A tryptophan sits on one helical face of hemerythrin from Burkholderiales, with small and aliphatic side chains, acids and a tyrosine nearby. This protein is the target for a 72-residue minibinder. All structures and outcomes described here are calculated, and none has been measured.

Target sequence: MTAPATTGQIHWADTFLLGHEEMDDVHHEFVTLLGQLQGAPQAELAARLDALAVHTRTHFEMENKWMLETDFPPRDCHIDEHAAVLKSIDEVRARVALDDYADVASLAAALADWFPGHADYLDSALAQWMCKRRFGGKPVVVRRGLDLS

Starting binder: SREKEFKKLVKKLEEKGVDEDIIEEFEERFEELEDAMEEVANDNSVTARIERAIIKRKMFEILDEMQNLLNQ

Here is the predicted structure of the unmutated complex.
């Protein structure tokens, strides 16, 4: 059992890669902006939160478009989660607009805890779906089903 | 409700004759999510709202897995 170093900032790592170039690019930017928000002094919080919020909206709109255009079967729950996350971000932005920064660090930590799971399950399924349609069902190298231990 | 749908799917898997160990694994996973949800139910923080969204997504993944198994 190992305690990680306490940096307080999320960092991009290759474990975030899903294998869909455009999605990996927007995820990289999301993680970058989130880390910048976590490290920002109070004077920069409003600008950093705005940058994160704008990128997140664009990011979710692009994924939502892909899901709708391709009739991705689990799209409804995925899109609803995007909307709920944006709403939470906007609630904190509304407080910041009134010079109340109390929830900014909590929001950033919550998004850092939330994003890997969202990416690994929901966006991974979307990435696989998009790649399958692009390659026409190309065979994937898999371990044989006879990997009996 | 997700709990109601989970119980409905367990009954359907049992009626189909699915291996008891497979059904028990679904029940254990879903119960863990219910426990996690209870732990954050009274927390009104931004963090708790996002955690509840994560838990809800994982519960939906379990229901989808069960449905896929029924559709075989």

Each trial changes the incumbent, the best binder so far, and is compared with it. Changes lie in the binder's third helix unless stated otherwise. The starting binder has no reliably modelled position on the target.

Trial 1 makes I50K and R57Q, and predicted affinity falls. A hydrophobic side chain gains a charge and an arginine becomes a neutral amide. The binder still finds no definite placement, so contacts cannot explain the loss.

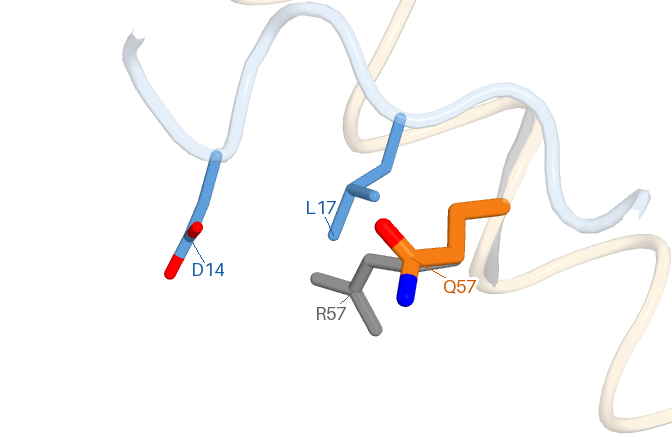
R57Q near target D14 and L17, with the old binder laid onto the new pose; the old side chain is gray, the new one orange and target residues blue. The close-ups each come from a single predicted structure, whose polar contacts are dashed; the text counts only contacts that most of the models share.

Trial 2 combines A53Y with E61D, and computed binding goes down. An aromatic ring replaces a methyl group and an acid is shortened, but the docking remains too uncertain to assign a cause.

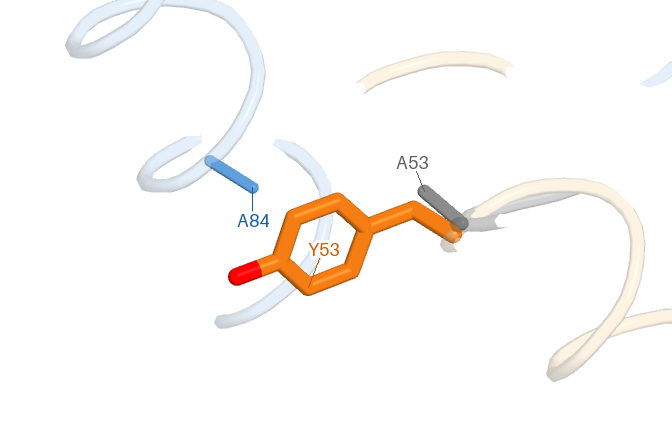
A53Y beside target A84.

In trial 3, I50T and R57Q are predicted to destabilize the complex. Threonine keeps the branching of isoleucine but is smaller and more polar. Again there is no trustworthy interface to inspect.

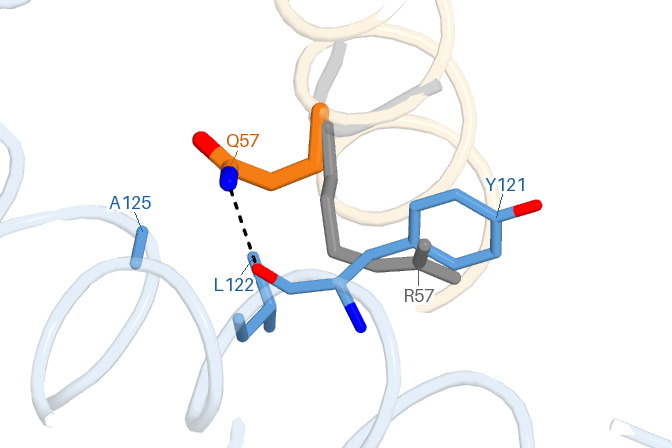
R57Q near target Y121, L122 and A125, with the old binder laid onto the new pose.

Trial 4 pairs I50V with E61P and leaves predicted affinity about level. Proline usually disturbs a helix, but this binder, still without a settled position, may have little to lose.

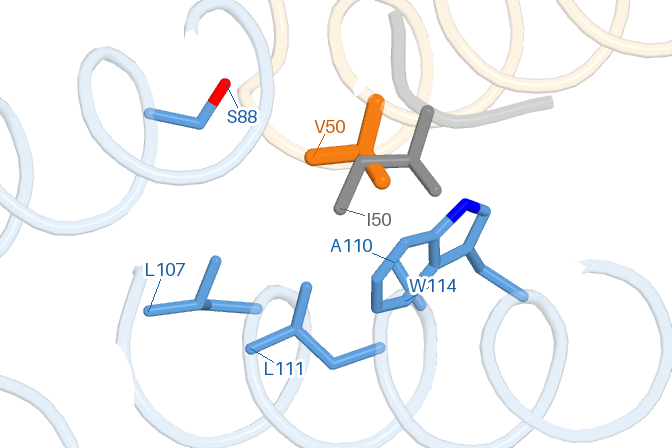
I50V among target S88, L107, A110, L111 and W114.

Trial 5 joins R57Q and E61D, and the predicted effect is negative. The placement stays unresolved. Every variant carrying Q57 has lost ground, although always with a second change that could be responsible.

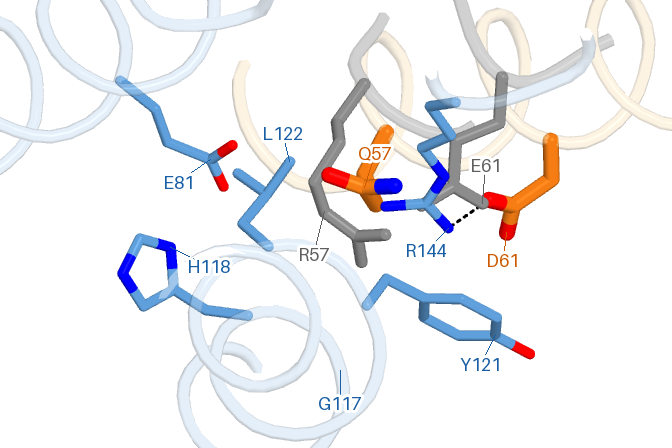
R57Q and E61D near target E81, H118, Y121 and L122.

Trial 6 makes K12Q in the first helix, and computed binding hardly moves. The glutamine has no lasting contact with the target. The starting sequence remains the incumbent.

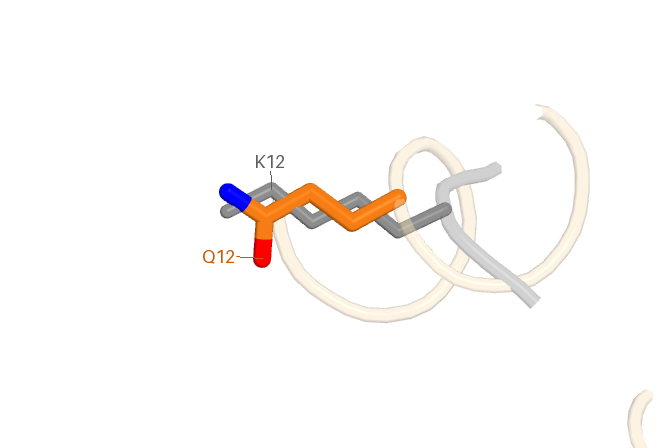
K12Q, with no target residue close enough to draw.

With I54K and R57S in trial 7, predicted affinity rises sharply, and the binder takes up a defined position. Binder K54 forms a salt bridge with target D113 and lies against target W114. Lysine suits such a spot, since its hydrocarbon stem can cover a ring while its charged tip reaches an acid. Binder S57 only grazes target E81 and L122, and its small size may let the helix approach where arginine would crowd it. The credit cannot be divided, and both changes enter the new incumbent.

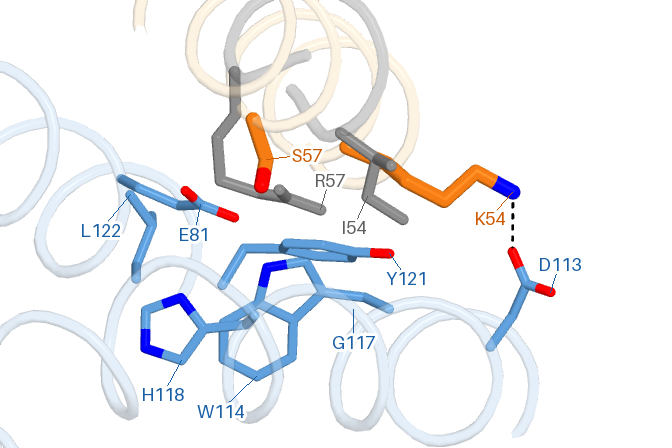
R57S and I54K with target E81, D113, W114 and L122.

Trial 8 introduces A53K and E61L, and computed binding drops steeply. In the incumbent, A53 rests against target E81 and E61 against target Y121; the variant loses its defined placement. Lysine might seem a good partner for E81, but there may be room here only for a small residue. The leucine could also be at fault.

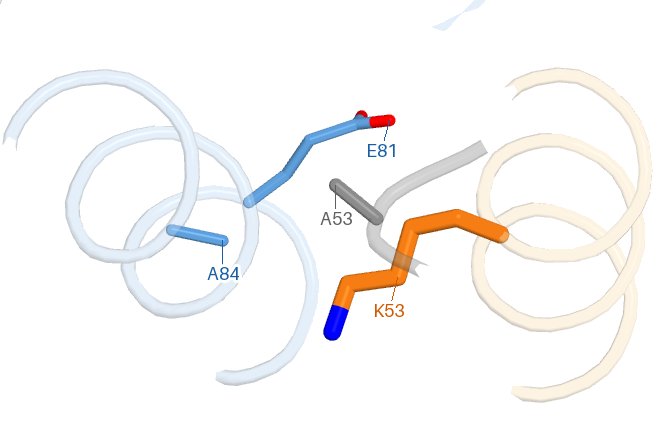
A53K beside target E81 and A84.

In trial 9, E51L and K54L make predicted affinity much lower. Replacing binder E51 removes an acid close to target D113, which ought to help, but leucine at 54 cannot form the salt bridge to that aspartate. The binder no longer docks reliably, suggesting that a hydrophobic residue beside target W114 is not enough.

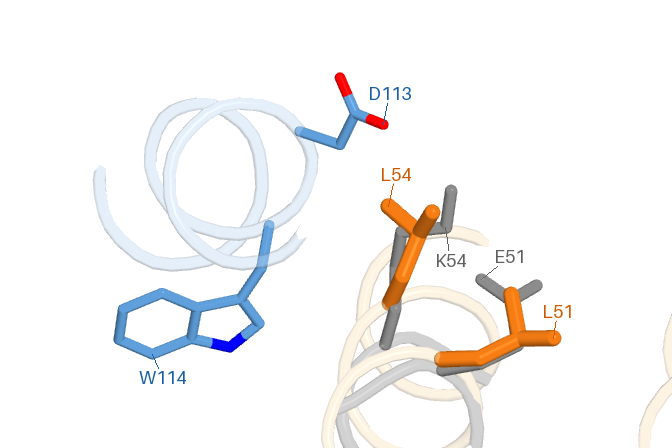
K54L and E51L near target D113 and W114.

Trial 10 tries I50V with S57N, and the predicted effect is strongly negative. Binder I50 had nestled among target V85, S88, A110, L111 and W114, while S57 made only glancing contact. The variant has no dependable position. Trimming the hydrophobic contact or crowding position 57 could each account for this.

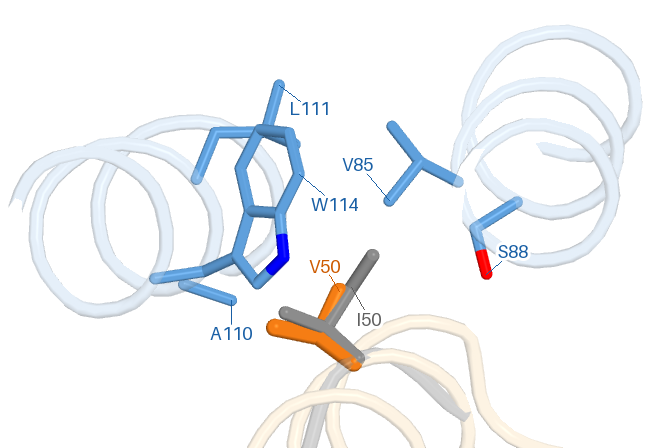
I50V among target V85, S88, A110, L111 and W114, with the variant laid onto the earlier design's pose.

Trial 11 makes K11R in the first helix, with essentially no change in predicted affinity. The charge is conserved, and neither side chain holds a contact with the target.

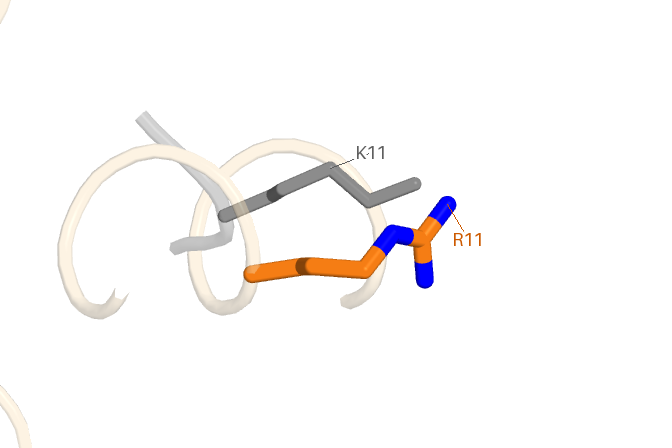
K11R, with no target residue within drawing range.

Trial 12, F60H, is predicted to stabilize the complex. The binder's phenylalanine touched target P74, C77 and L122, whereas the histidine keeps only C77. Meanwhile, binder D64 gains a hydrogen bond to target Y121. The smaller, more polar ring may let this end of the helix settle against the tyrosine. H60 is carried forward in the incumbent.

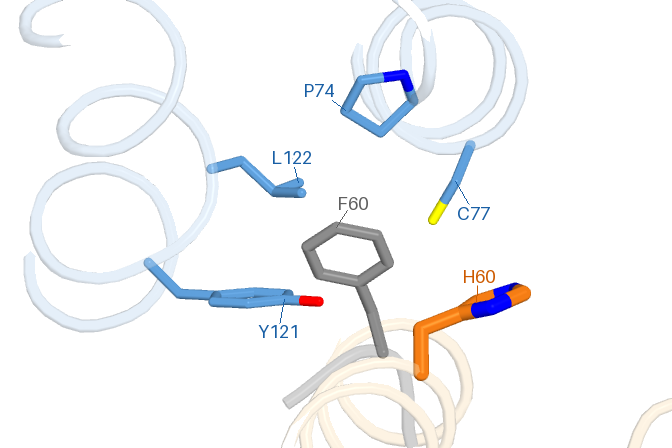
F60H with target P74, C77, Y121 and L122.

After E51Q and E61Q in trial 13, computed binding stays much the same. Binder Q51 removes the like-charge pairing with target D113 but makes no steady contact of its own. Binder Q61 still leans on target Y121, without the backbone hydrogen bond that E61 made to it. Either both effects are small or they cancel.

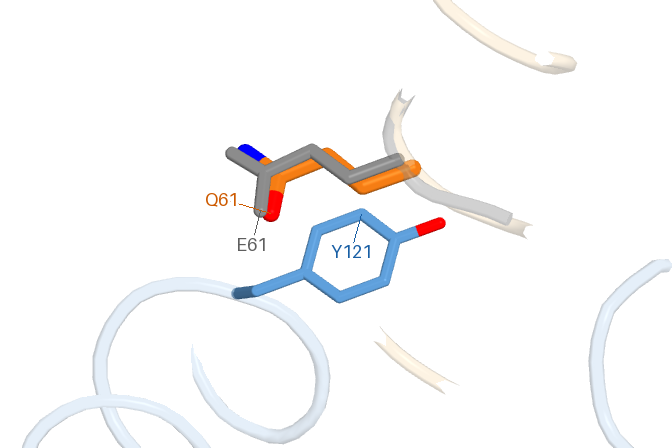
E61Q beside target Y121.

Trial 14 makes T47N, and predicted affinity falls a long way. Binder T47 sat against target S106 and A110. Asparagine keeps those contacts and adds hydrogen bonds to S106, including its backbone, so the contacts do not explain the loss. Extra hydrogen bonds in a model need not mean a better design.

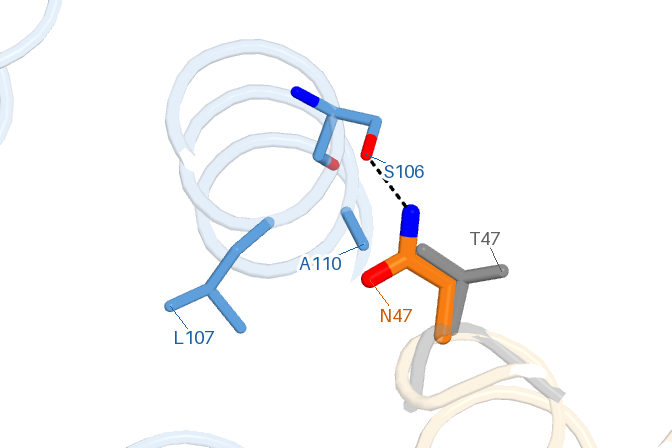
T47N near target S106, L107 and A110.

Trial 15 combines K54E and E61N, and computed binding goes down. Binder E54 still lies on target W114, but the reversed charge ends the salt bridge to target D113. Binder N61 touches target Y121 without the backbone hydrogen bond, and binder D64 loses its bond to that tyrosine too. The result fits a preference for positive charge at 54, though both regions are disturbed.

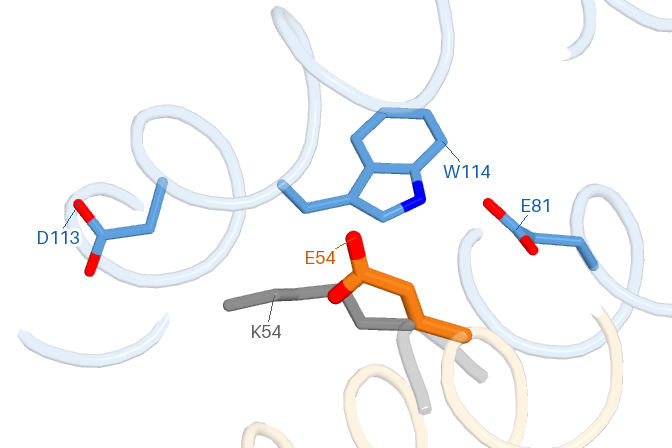
K54E with target E81, D113 and W114.

In trial 16, R49P and S57P are predicted to destabilize the complex severely. Binder R49 lay along target A84 and K87, donated a hydrogen bond to S88 and formed a salt bridge with E91, links that plausibly outweigh its proximity to the positive K87. Proline retains only the packing. Binder P57 presses on target Y121, and the contacts of binder V46, T47 and I50 shift. Lost polar links and a strained helix probably both contribute.

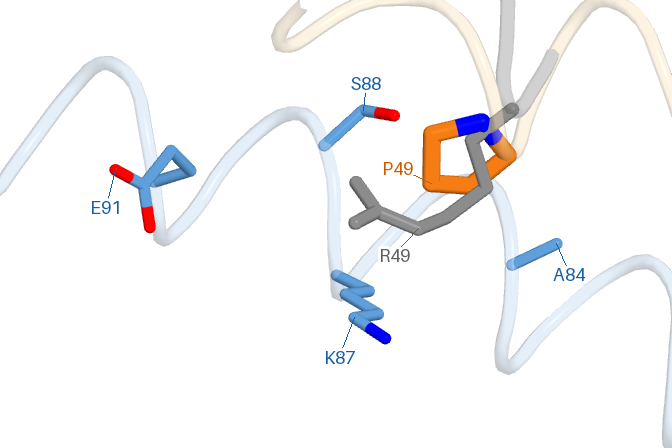
R49P near target A84, K87, S88 and E91.

Trial 17 tests E61P alone, and predicted affinity is far lower. The proline still meets target Y121, but the backbone hydrogen bond is gone. That bond also vanished in trial 13 at no net cost, so distortion of the helix is the likelier cause. Such distortion may have mattered little in trial 4, before there was a defined interface.

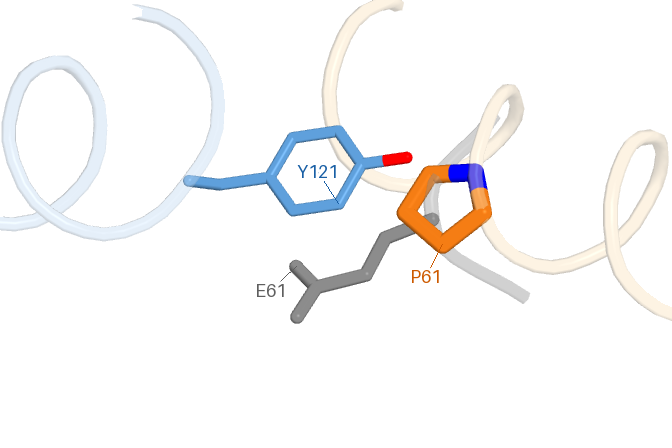
E61P beside target Y121.

Trial 18 makes E51P and D64N, and the predicted effect is negative. Binder P51 no longer places an acid near target D113, but N64 gives up the hydrogen bond to target Y121. Binder V46 also slides from target S88 and V92 toward R95 and D103. An amide accepts hydrogen bonds less strongly than a carboxylate, and the proline may bend the helix; either could matter.

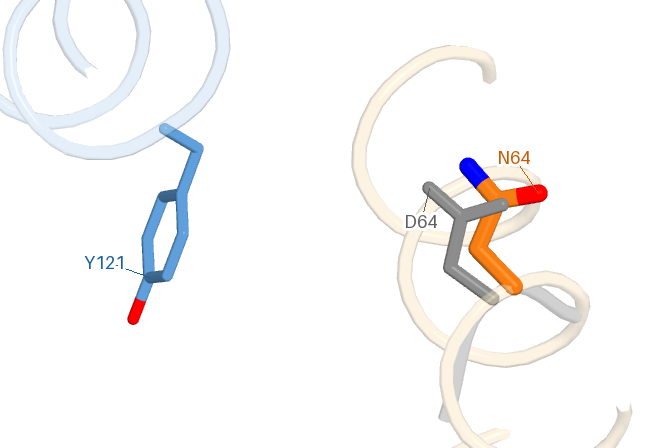
D64N near target Y121.

Trial 19 brings together V46A and I50V, and computed binding goes up. Binder A46 keeps its backbone hydrogen bond and packing with target S88 while releasing E91 and V92. Binder V50 leaves target S88 but stays on A110, L111 and W114. Trimming both may seat the helix more comfortably, and alanine favors helical structure. Since V50 is acceptable here, suspicion in trial 10 shifts toward N57. Both changes are kept.

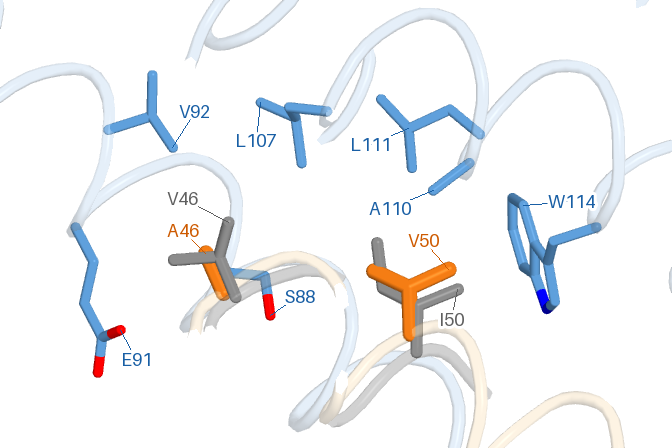
I50V and V46A near target S88, E91, V92, A110, L111 and W114.

This incumbent is the best design overall. It carries V46A, I50V, I54K, R57S and F60H, has a confidently modelled interface, and is predicted to bind far better than the starting sequence.

Final binder: SREKEFKKLVKKLEEKGVDEDIIEEFEERFEELEDAMEEVANDNSATARVERAKIKSKMHEILDEMQNLLNQ

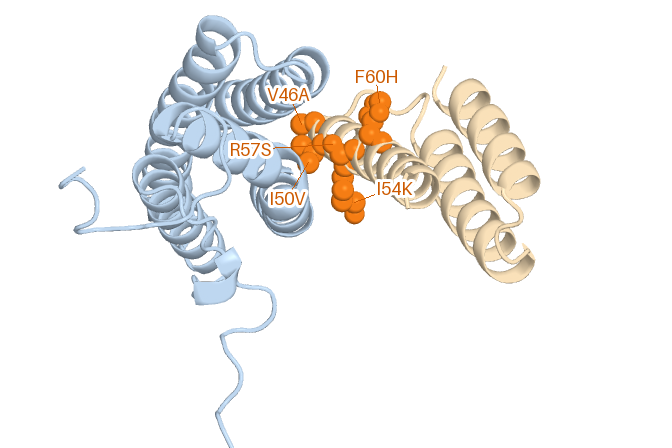
The whole final complex, with the target pale blue, the binder pale orange and side chains that differ from the start as orange spheres.

Against this target, the predictions favor one unbroken helix with a compact hydrophobic residue at binder position 50, covering target A110, L111 and W114. Next to it they favor lysine at 54, which lies on W114 and pairs with D113. At one end of the helix, binder R49 reaches target S88 and E91, a small residue at 46 sits close to S88, and binder T47 hydrogen-bonds to target S106. In the middle, the best design keeps positions 53 and 57 small near target E81. At the other end, binder H60 meets target C77 and joins E61 and D64 around target Y121, with the aspartate accepting a hydrogen bond.

The predictions disfavor proline within the docked helix and asparagine at 47. With less certainty, because the changes came in pairs, they also disfavor leucine or an acid at 54 and larger residues at 53 and 57. Removing the acid at 51 brings no demonstrated gain, and the changes tried in the first helix make little predicted difference.